Nanobody variants against Cas2

The nanobody covers a beta-sheet face of the CRISPR-associated endoribonuclease Cas2, where aliphatic side chains, tyrosines and a methionine lie among charged and polar residues of the strands and adjoining loops. All structures and changes in binding described here come from computation, with none measured in the laboratory.

Target sequence: MYVILVYDIGEKRVTRVLKACRAYLNWVQNSVFEGEISEAKLEELKLRLKKIMKEKEDAVLIYRLGDQRYMKKEVLGQEKSPLDTFL

Starting nanobody sequence: EVQLVESGGGLVQPGRSLTLSCAASGFTGEIIGMGWYRQAPGKQRELVAAIIVSGTFYADSVKGRFTISRDNAKNSIYLQMNSLRPEDTALYYCAADMFRGRRPAEYWGQGTQVTVSS

Folding the sequences together gives this model.
Amino acid sequence: MYVILVYDIGEKRVTRVLKACRAYLNWVQNSVFEGEISEAKLEELKLRLKKIMKEKEDAVLIYRLGDQRYMKKEVLGQEKSPLDTFL
Amino acid sequence: EVQLVESGGGLVQPGRSLTLSCAASGFTGEIIGMGWYRQAPGKQRELVAAIIVSGTFYADSVKGRFTISRDNAKNSIYLQMNSLRPEDTALYYCAADMFRGRRPAEYWGQGTQVTVSS
Repeated sequence: MYVILVYDIGEKRVTRVLKACRAYLNWVQNSVFEGEISEAKLEELKLRLKKIMKEKEDAVLIYRLGDQRYMKKEVLGQEKSPLDTFL
Repeated sequence: EVQLVESGGGLVQPGRSLTLSCAASGFTGEIIGMGWYRQAPGKQRELVAAIIVSGTFYADSVKGRFTISRDNAKNSIYLQMNSLRPEDTALYYCAADMFRGRRPAEYWGQGTQVTVSS
């Protein structure tokens, strides 16, 4: 599947997040990575990012671009998705 | 407060063109991405086209016929729809993602109807 990963990470942790993302995805621009990735590798990356991130200070938004007509969004940095309240 | 306002929908004959517009206002942060979704009666809402910070993305069913563009100065996006077909008939929604503080937030417009019929 194709993924676009966008993050907002505190400066003390951003270099570690960048290095983790670079192992799995292609750097595109300011806090943005993208590329083809398997489900297993994406889960691996998410676990690495969770070890680096501070949930209250940091956020990662992951666009999962499936075959045709399909896009799902995932958020790291919260227990609950922010998508469900005011849209 | 963030608002998304779609315009440009209407009734057109097959093979004709329409341009949809979506104006975004009320931001306090940067928009991560904006896009167009559509929903036909009895069907799931589906992505049509999106501009995310890294590039543009299209559903396969509209590739080559639809073009998304963005005016960053106005925080607006447009959908040029060429060679329209009856199966493009749907309610078209504009959506935007942004980081609000440290949390992603998603915003939707009310939709604009596109009907392609003889």

Numbering runs sequentially along each chain, without an antibody scheme. Replacements are always in the binder, whose binding loops are CDR1, CDR2 and CDR3. Each variant is built on and compared with the running best, initially the starting nanobody.

1. P104A replaces a CDR3 proline that rests against target A59 and V75. Predicted affinity increases, and this variant becomes the running best. The alanine keeps the V75 contact and forms a backbone-to-backbone hydrogen bond with target K80. Removing the proline ring frees an amide NH and loosens the backbone, which may allow this pairing.

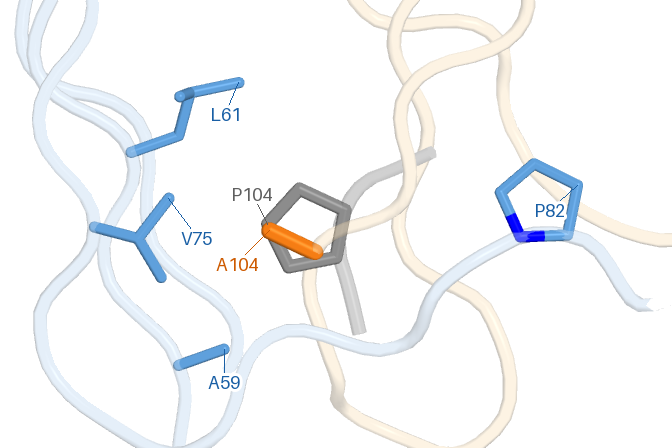
P104A beside target A59, L61, V75 and P82, with the old side chain gray, the new one orange and target residues blue. Throughout, dashed lines are the polar contacts of just the one model drawn; a bond that most other predictions lack is treated as absent in the text.

2. E106K reverses the charge of a CDR3 glutamate that forms a salt bridge with target K73. Computed binding goes down. The lysine finds no stable partner, the nanobody shifts, and contacts with target M71, K73 and Q78 are lost elsewhere. Exchanging attraction to K73 for repulsion is the likely cause.

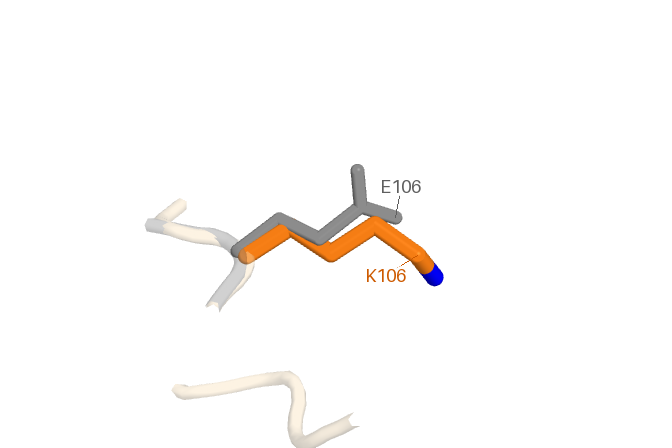
E106K, with the old binder laid onto the new pose and no target residue near enough to draw.

3. I32A+S54R+A105V alters all three loops. Binder I32 sits against target V6, L61 and Y63, S54 hydrogen-bonds to target E34, and A105 grazes target K80. Predicted affinity decreases sharply. A32 hardly reaches its hydrophobic neighbors, R54 lies against target V28 without the E34 bond, and V105 has no lasting contact. An underfilled patch at position 32 is plausible, though the effects cannot be separated.

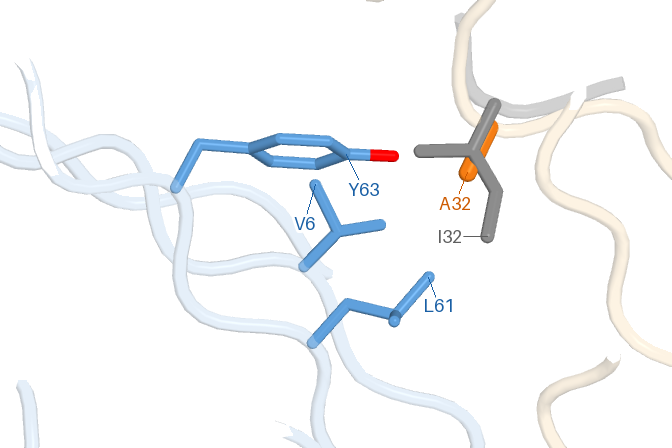
I32A with target V6, L61 and Y63.

4. I32P changes only the CDR1 isoleucine covering target V6, L61 and Y63. The replacement is predicted to be harmful. Proline retains just the V6 contact, and binder R103 loses its hydrogen bond to target Q78. The compact ring probably covers this patch less well and may also constrain the loop.

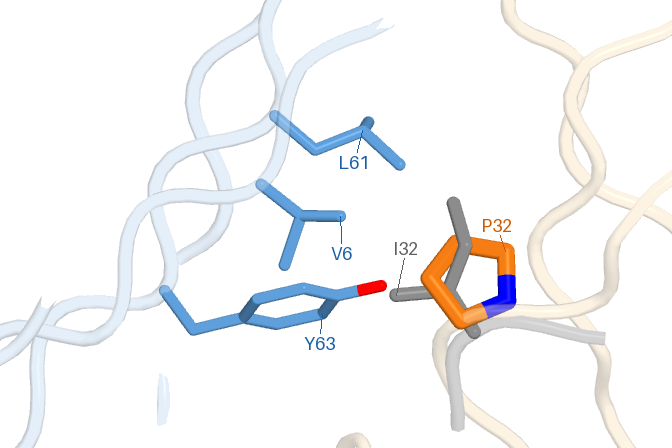
I32P with target V6, L61 and Y63.

5. I52Q+F57Q+E106D changes CDR2 residues that share target I4, with I52 also touching target Y63 and F57 target L65, and shortens the acid paired with target K73. Computed binding falls steeply. No reliable bound arrangement emerges, so the new contacts are unknown. Polar glutamines may suit this hydrophobic surface poorly, and aspartate may fall short of K73.

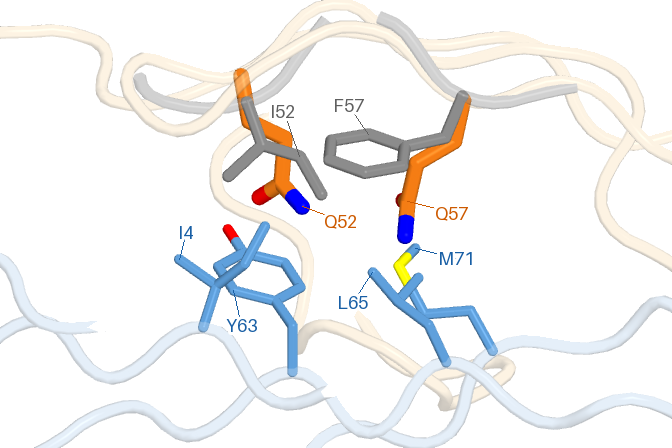
I52Q and F57Q laid onto the earlier pose, near target I4, Y63, L65 and M71.

6. S54M+R103L+Y107W replaces the serine bonded to target E34, an arginine that hydrogen-bonds to target Q78 and leans on K80, and a tyrosine touching target P82. The combination is predicted to be very harmful. The nanobody cannot be placed with confidence. Neither methionine nor leucine can reproduce the old side-chain hydrogen bonds, but the responsible replacement is unknown.

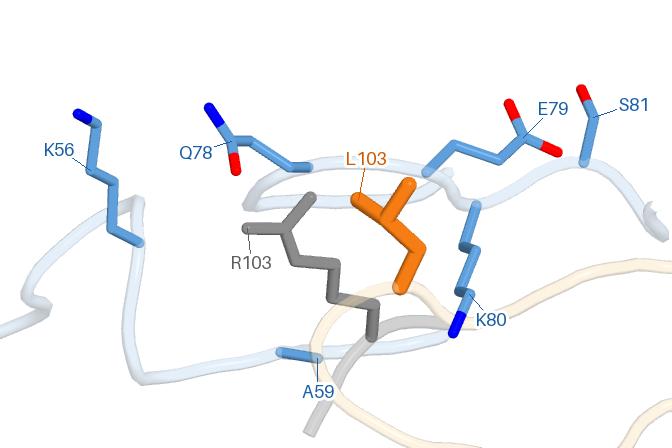
R103L laid onto the earlier pose, near target A59, Q78, E79 and K80.

7. S54Y+A105G+Y107F again changes the partners of target E34 and P82, along with the alanine that brushes target K80. Predicted affinity decreases. Y54 settles against target V28 and Q29, while G105 and F107 make no consistent contact. The new aromatic packing apparently does not offset what is given up at E34 and along the target loop.

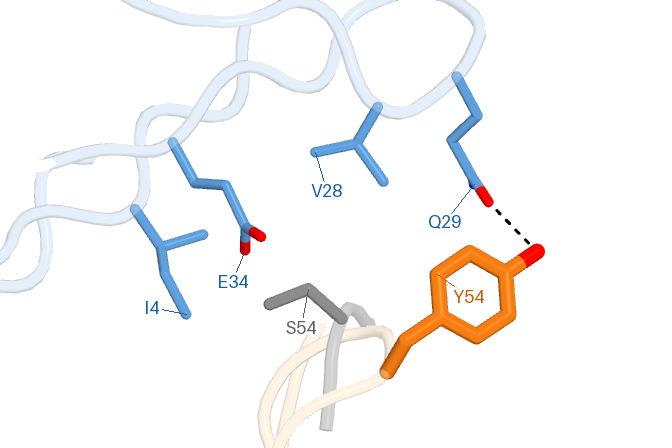
S54Y with target I4, V28, Q29 and E34.

8. F99N replaces the CDR3 phenylalanine nestled among target V6, Y7, D8, A59 and L61. Computed binding goes down heavily, and the model settles on no dependable pose. Because the replacement is made alone, it points to F99 as an anchor: a small polar amide probably cannot fill the largely nonpolar space that the ring occupies.

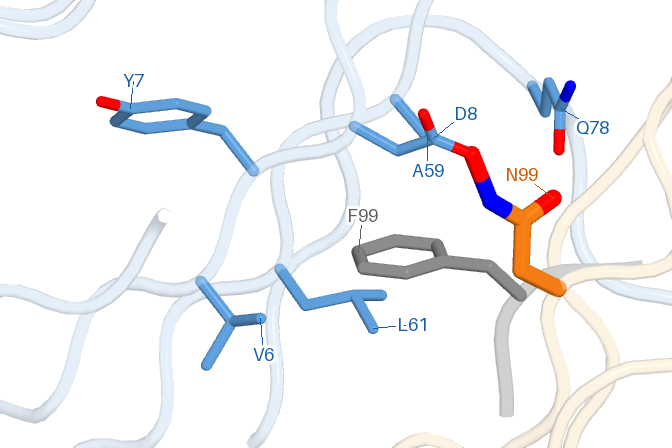
F99N with target V6, Y7, D8, A59 and L61.

9. F57Y+F99L+R100E changes that same ring, the phenylalanine on target I4 and L65, and an arginine near the like-charged target K80. Together they are predicted to be harmful. Y57 keeps the old contacts and E100 forms a salt bridge with K80, but L99 only skims its site. The lost packing at 99 seems to outweigh the better charge match, even though leucine is hydrophobic.

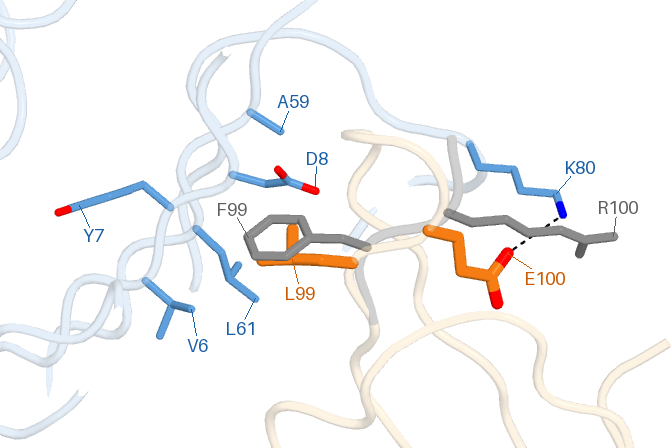
F99L and R100E with target V6, Y7, D8, A59, L61 and K80.

10. I52R puts arginine in place of the CDR2 isoleucine lying on target I4 and Y63. There is a large decrease in predicted affinity. No trustworthy pose is found, probably because a long, charged side chain is hard to bury against this hydrophobic part of the sheet.

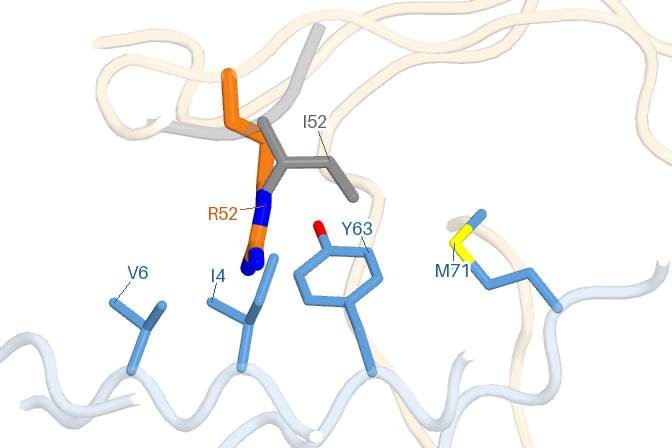
I52R laid onto the earlier pose, near target I4, V6, Y63 and M71.

11. G33M+F99V+R100E replaces a CDR1 glycine that just reaches target Y63, the ring beside target V6 and L61, and the arginine near target K80. Computed binding drops far below that of the running best. The placement is too uncertain to give contacts. Valine likely underfills the F99 site, and methionine may crowd Y63.

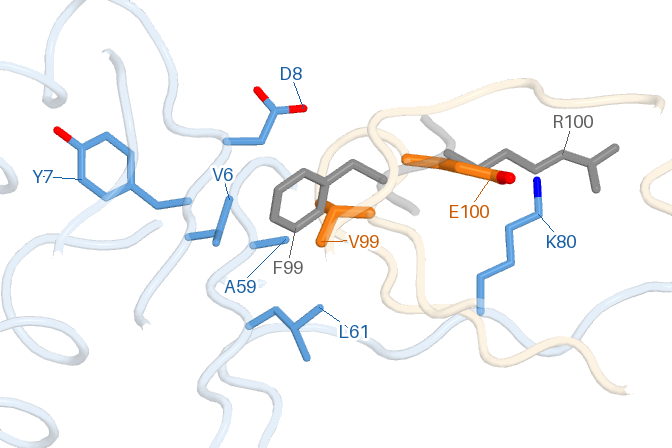
F99V and R100E laid onto the earlier pose, near target V6, Y7, D8, A59, L61 and K80.

12. G33A+F57Y+R102G changes the glycine by target Y63, the ring on target I4 and L65, and a CDR3 arginine that touches target E57 and pairs with D8 while sitting near target R13. Predicted affinity increases, and all three replacements enter the running best. A33 now presses on Y63, Y57 keeps its neighbors, and G102 makes only glancing contact. The added methyl may fill a small gap, and relief from R13 repulsion may compensate for the lost salt bridge, but neither effect is isolated.

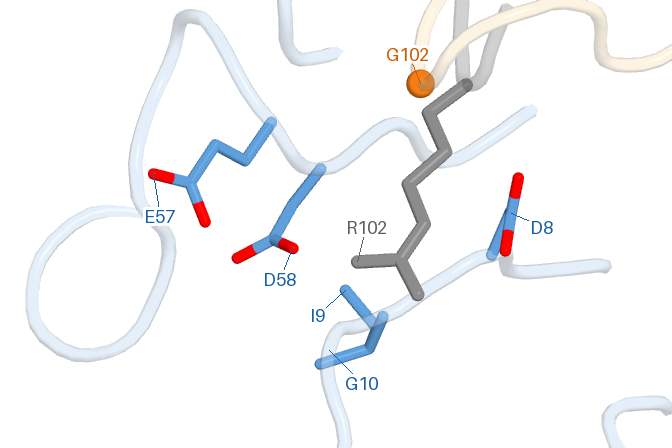
R102G with target D8, I9, G10, E57 and D58.

13. I52V+R103I+Y107W shortens the isoleucine now touching target I4, Y63 and M71. At this stage binder R103 only grazes target A59 and Q78, and binder Y107 has no regular partner. The set is predicted to be harmful. V52 keeps the same neighbors, I103 lies along target Q78, E79 and K80, and W107 reaches target P82. These contacts do not explain the loss.

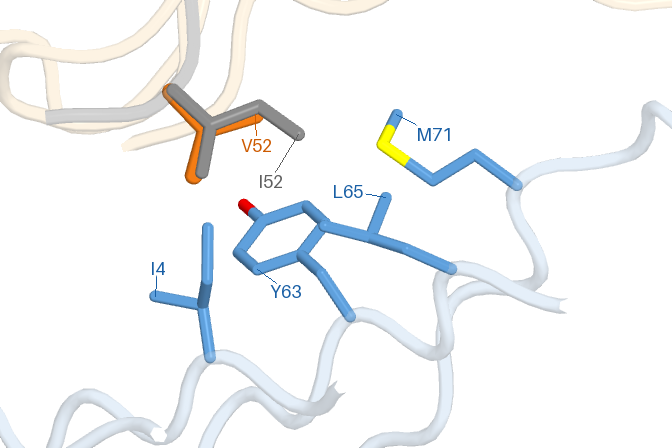
I52V with target I4, Y63, L65 and M71.

14. I32N+Y57F+G102R replaces the isoleucine on target V6 and restores the original residues at 57, on target I4 and L65, and 102, near target D8 and E57. Computed binding goes down sharply. F57 holds its contacts and R102 regains the D8 salt bridge, again near target R13, while N32 scarcely meets target V6, L61 and Y63. A polar residue on that patch is the likeliest problem, although the reversions may contribute.

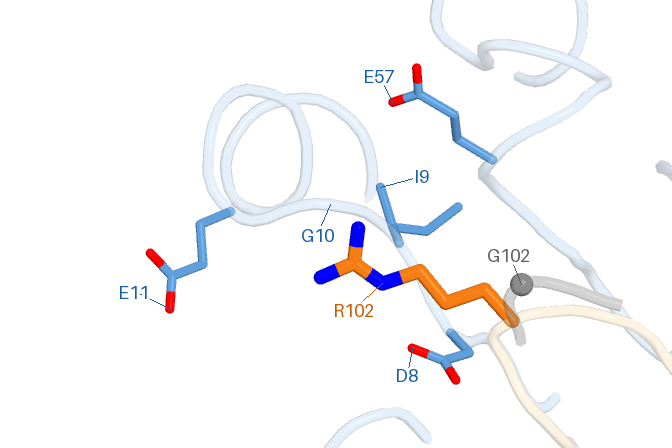
G102R with target D8, I9, G10, E11 and E57.

15. I52A+D97Y+E106R trims the side chain on target I4, Y63 and M71 and replaces the CDR3 acids paired with target K73, of which D97 also hydrogen-bonds to Y63. Predicted affinity decreases greatly, leaving no well-defined complex. Lost charge pairing would agree with variant 2, and a cavity at 52 could add to it.

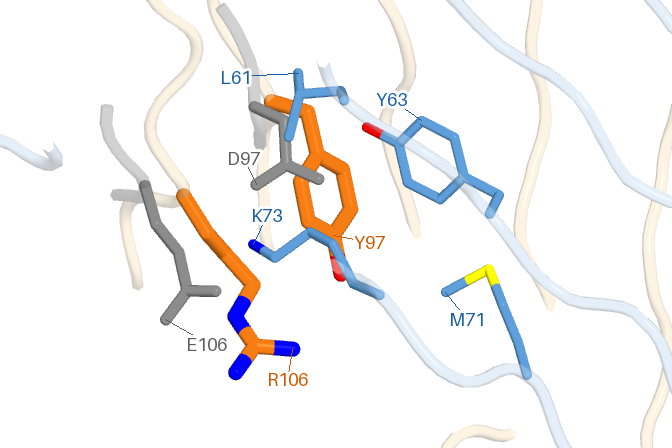
D97Y and E106R laid onto the earlier pose, near target L61, Y63, M71 and K73.

16. A33S+F99N+G102E changes the alanine on target Y63, the ring among target V6, Y7, D8, A59 and L61, and the glycine skirting target D8, E57 and D58. This variant is predicted to be strongly harmful, and its pose is unresolved. F99N did as much alone and could account for the result, though glutamate beside acidic residues may also be unfavorable.

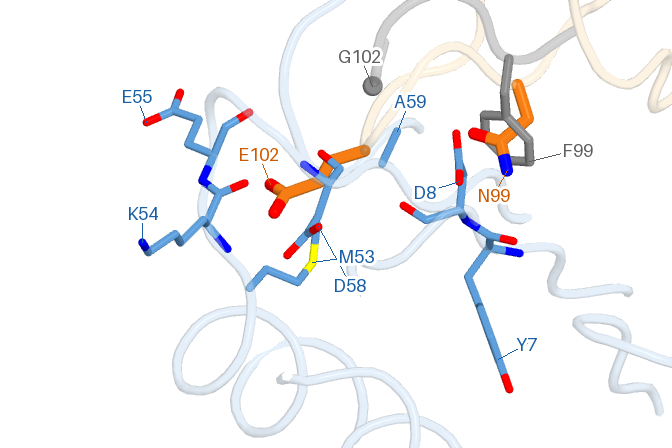
F99N and G102E laid onto the earlier pose, near target Y7, D8, D58 and A59.

17. S54T+G55T+M98T puts threonine at two CDR2 positions and one in CDR3, none of which holds a steady target contact in the running best. Computed binding goes up, and all three are carried forward. T55 rests on target I4, T54 brushes target Q29, and T98 remains without a partner. Binder Y57 moves from target I4 and L65 to Y70 and M71, hydrogen-bonding to the Y70 backbone. Broader CDR2 coverage may explain the gain, but no single threonine can be credited.

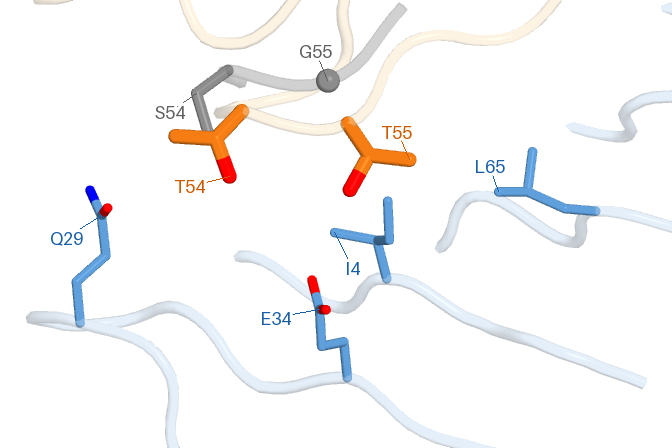
G55T and S54T with target I4, Q29, E34 and L65.

18. I52N+T55S+Y57H changes the CDR2 residues that together cover target I4, Y63, Y70 and M71. Predicted affinity decreases steeply. With no credible pose to inspect, the likely explanation is that more polar or smaller side chains give up hydrophobic packing, and histidine may not reach the Y70 backbone.

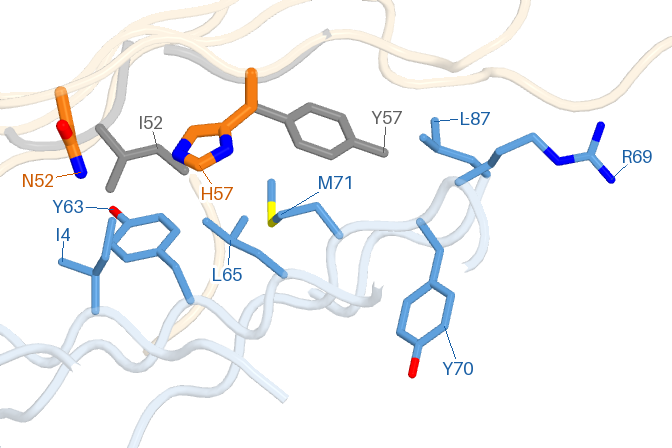
Y57H and I52N laid onto the earlier pose, near target I4, Y63, Y70 and M71.

The best design overall is variant 17, which carries G33A+S54T+G55T+F57Y+M98T+R102G+P104A. Its predicted affinity is far above that of the starting nanobody, and its interface is modelled with confidence.

Final sequence: EVQLVESGGGLVQPGRSLTLSCAASGFTGEIIAMGWYRQAPGKQRELVAAIIVTTTYYADSVKGRFTISRDNAKNSIYLQMNSLRPEDTALYYCAADTFRGGRAAEYWGQGTQVTVSS

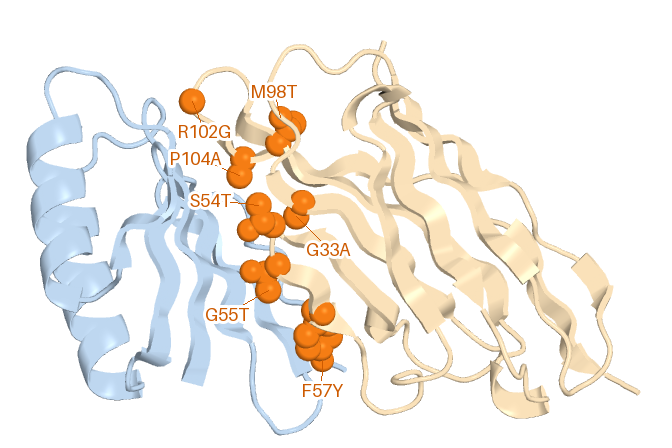
The whole final complex, with the target pale blue, the binder pale orange and side chains that differ from the start as orange spheres.

Against this face of Cas2, the predictions favor a well-filled hydrophobic center: an aromatic ring at binder 99 beside target V6, A59 and L61, isoleucine at 32 over target V6, L61 and Y63, and isoleucine at 52 over target I4, Y63 and M71. Single replacements support the importance of each position. They also favor acids facing target K73, with direct evidence for binder E106, while D97 is only changed in combination.

Around that center, the predictions favor alanine over proline at binder 104, where the backbone can hydrogen-bond to the target loop carrying Q78 and K80. Binder A33 against target Y63, T55 against target I4, Y57 bonded to the target Y70 backbone and glycine at 102 all belong to favorable combinations, though their separate contributions are unknown.

The changes to avoid, by these predictions, are smaller or polar side chains at binder 32, 52 and 99, and positive charge opposite target K73. An added salt bridge or extra packing at the rim does not rescue computed binding in any variant that also cuts into the hydrophobic center.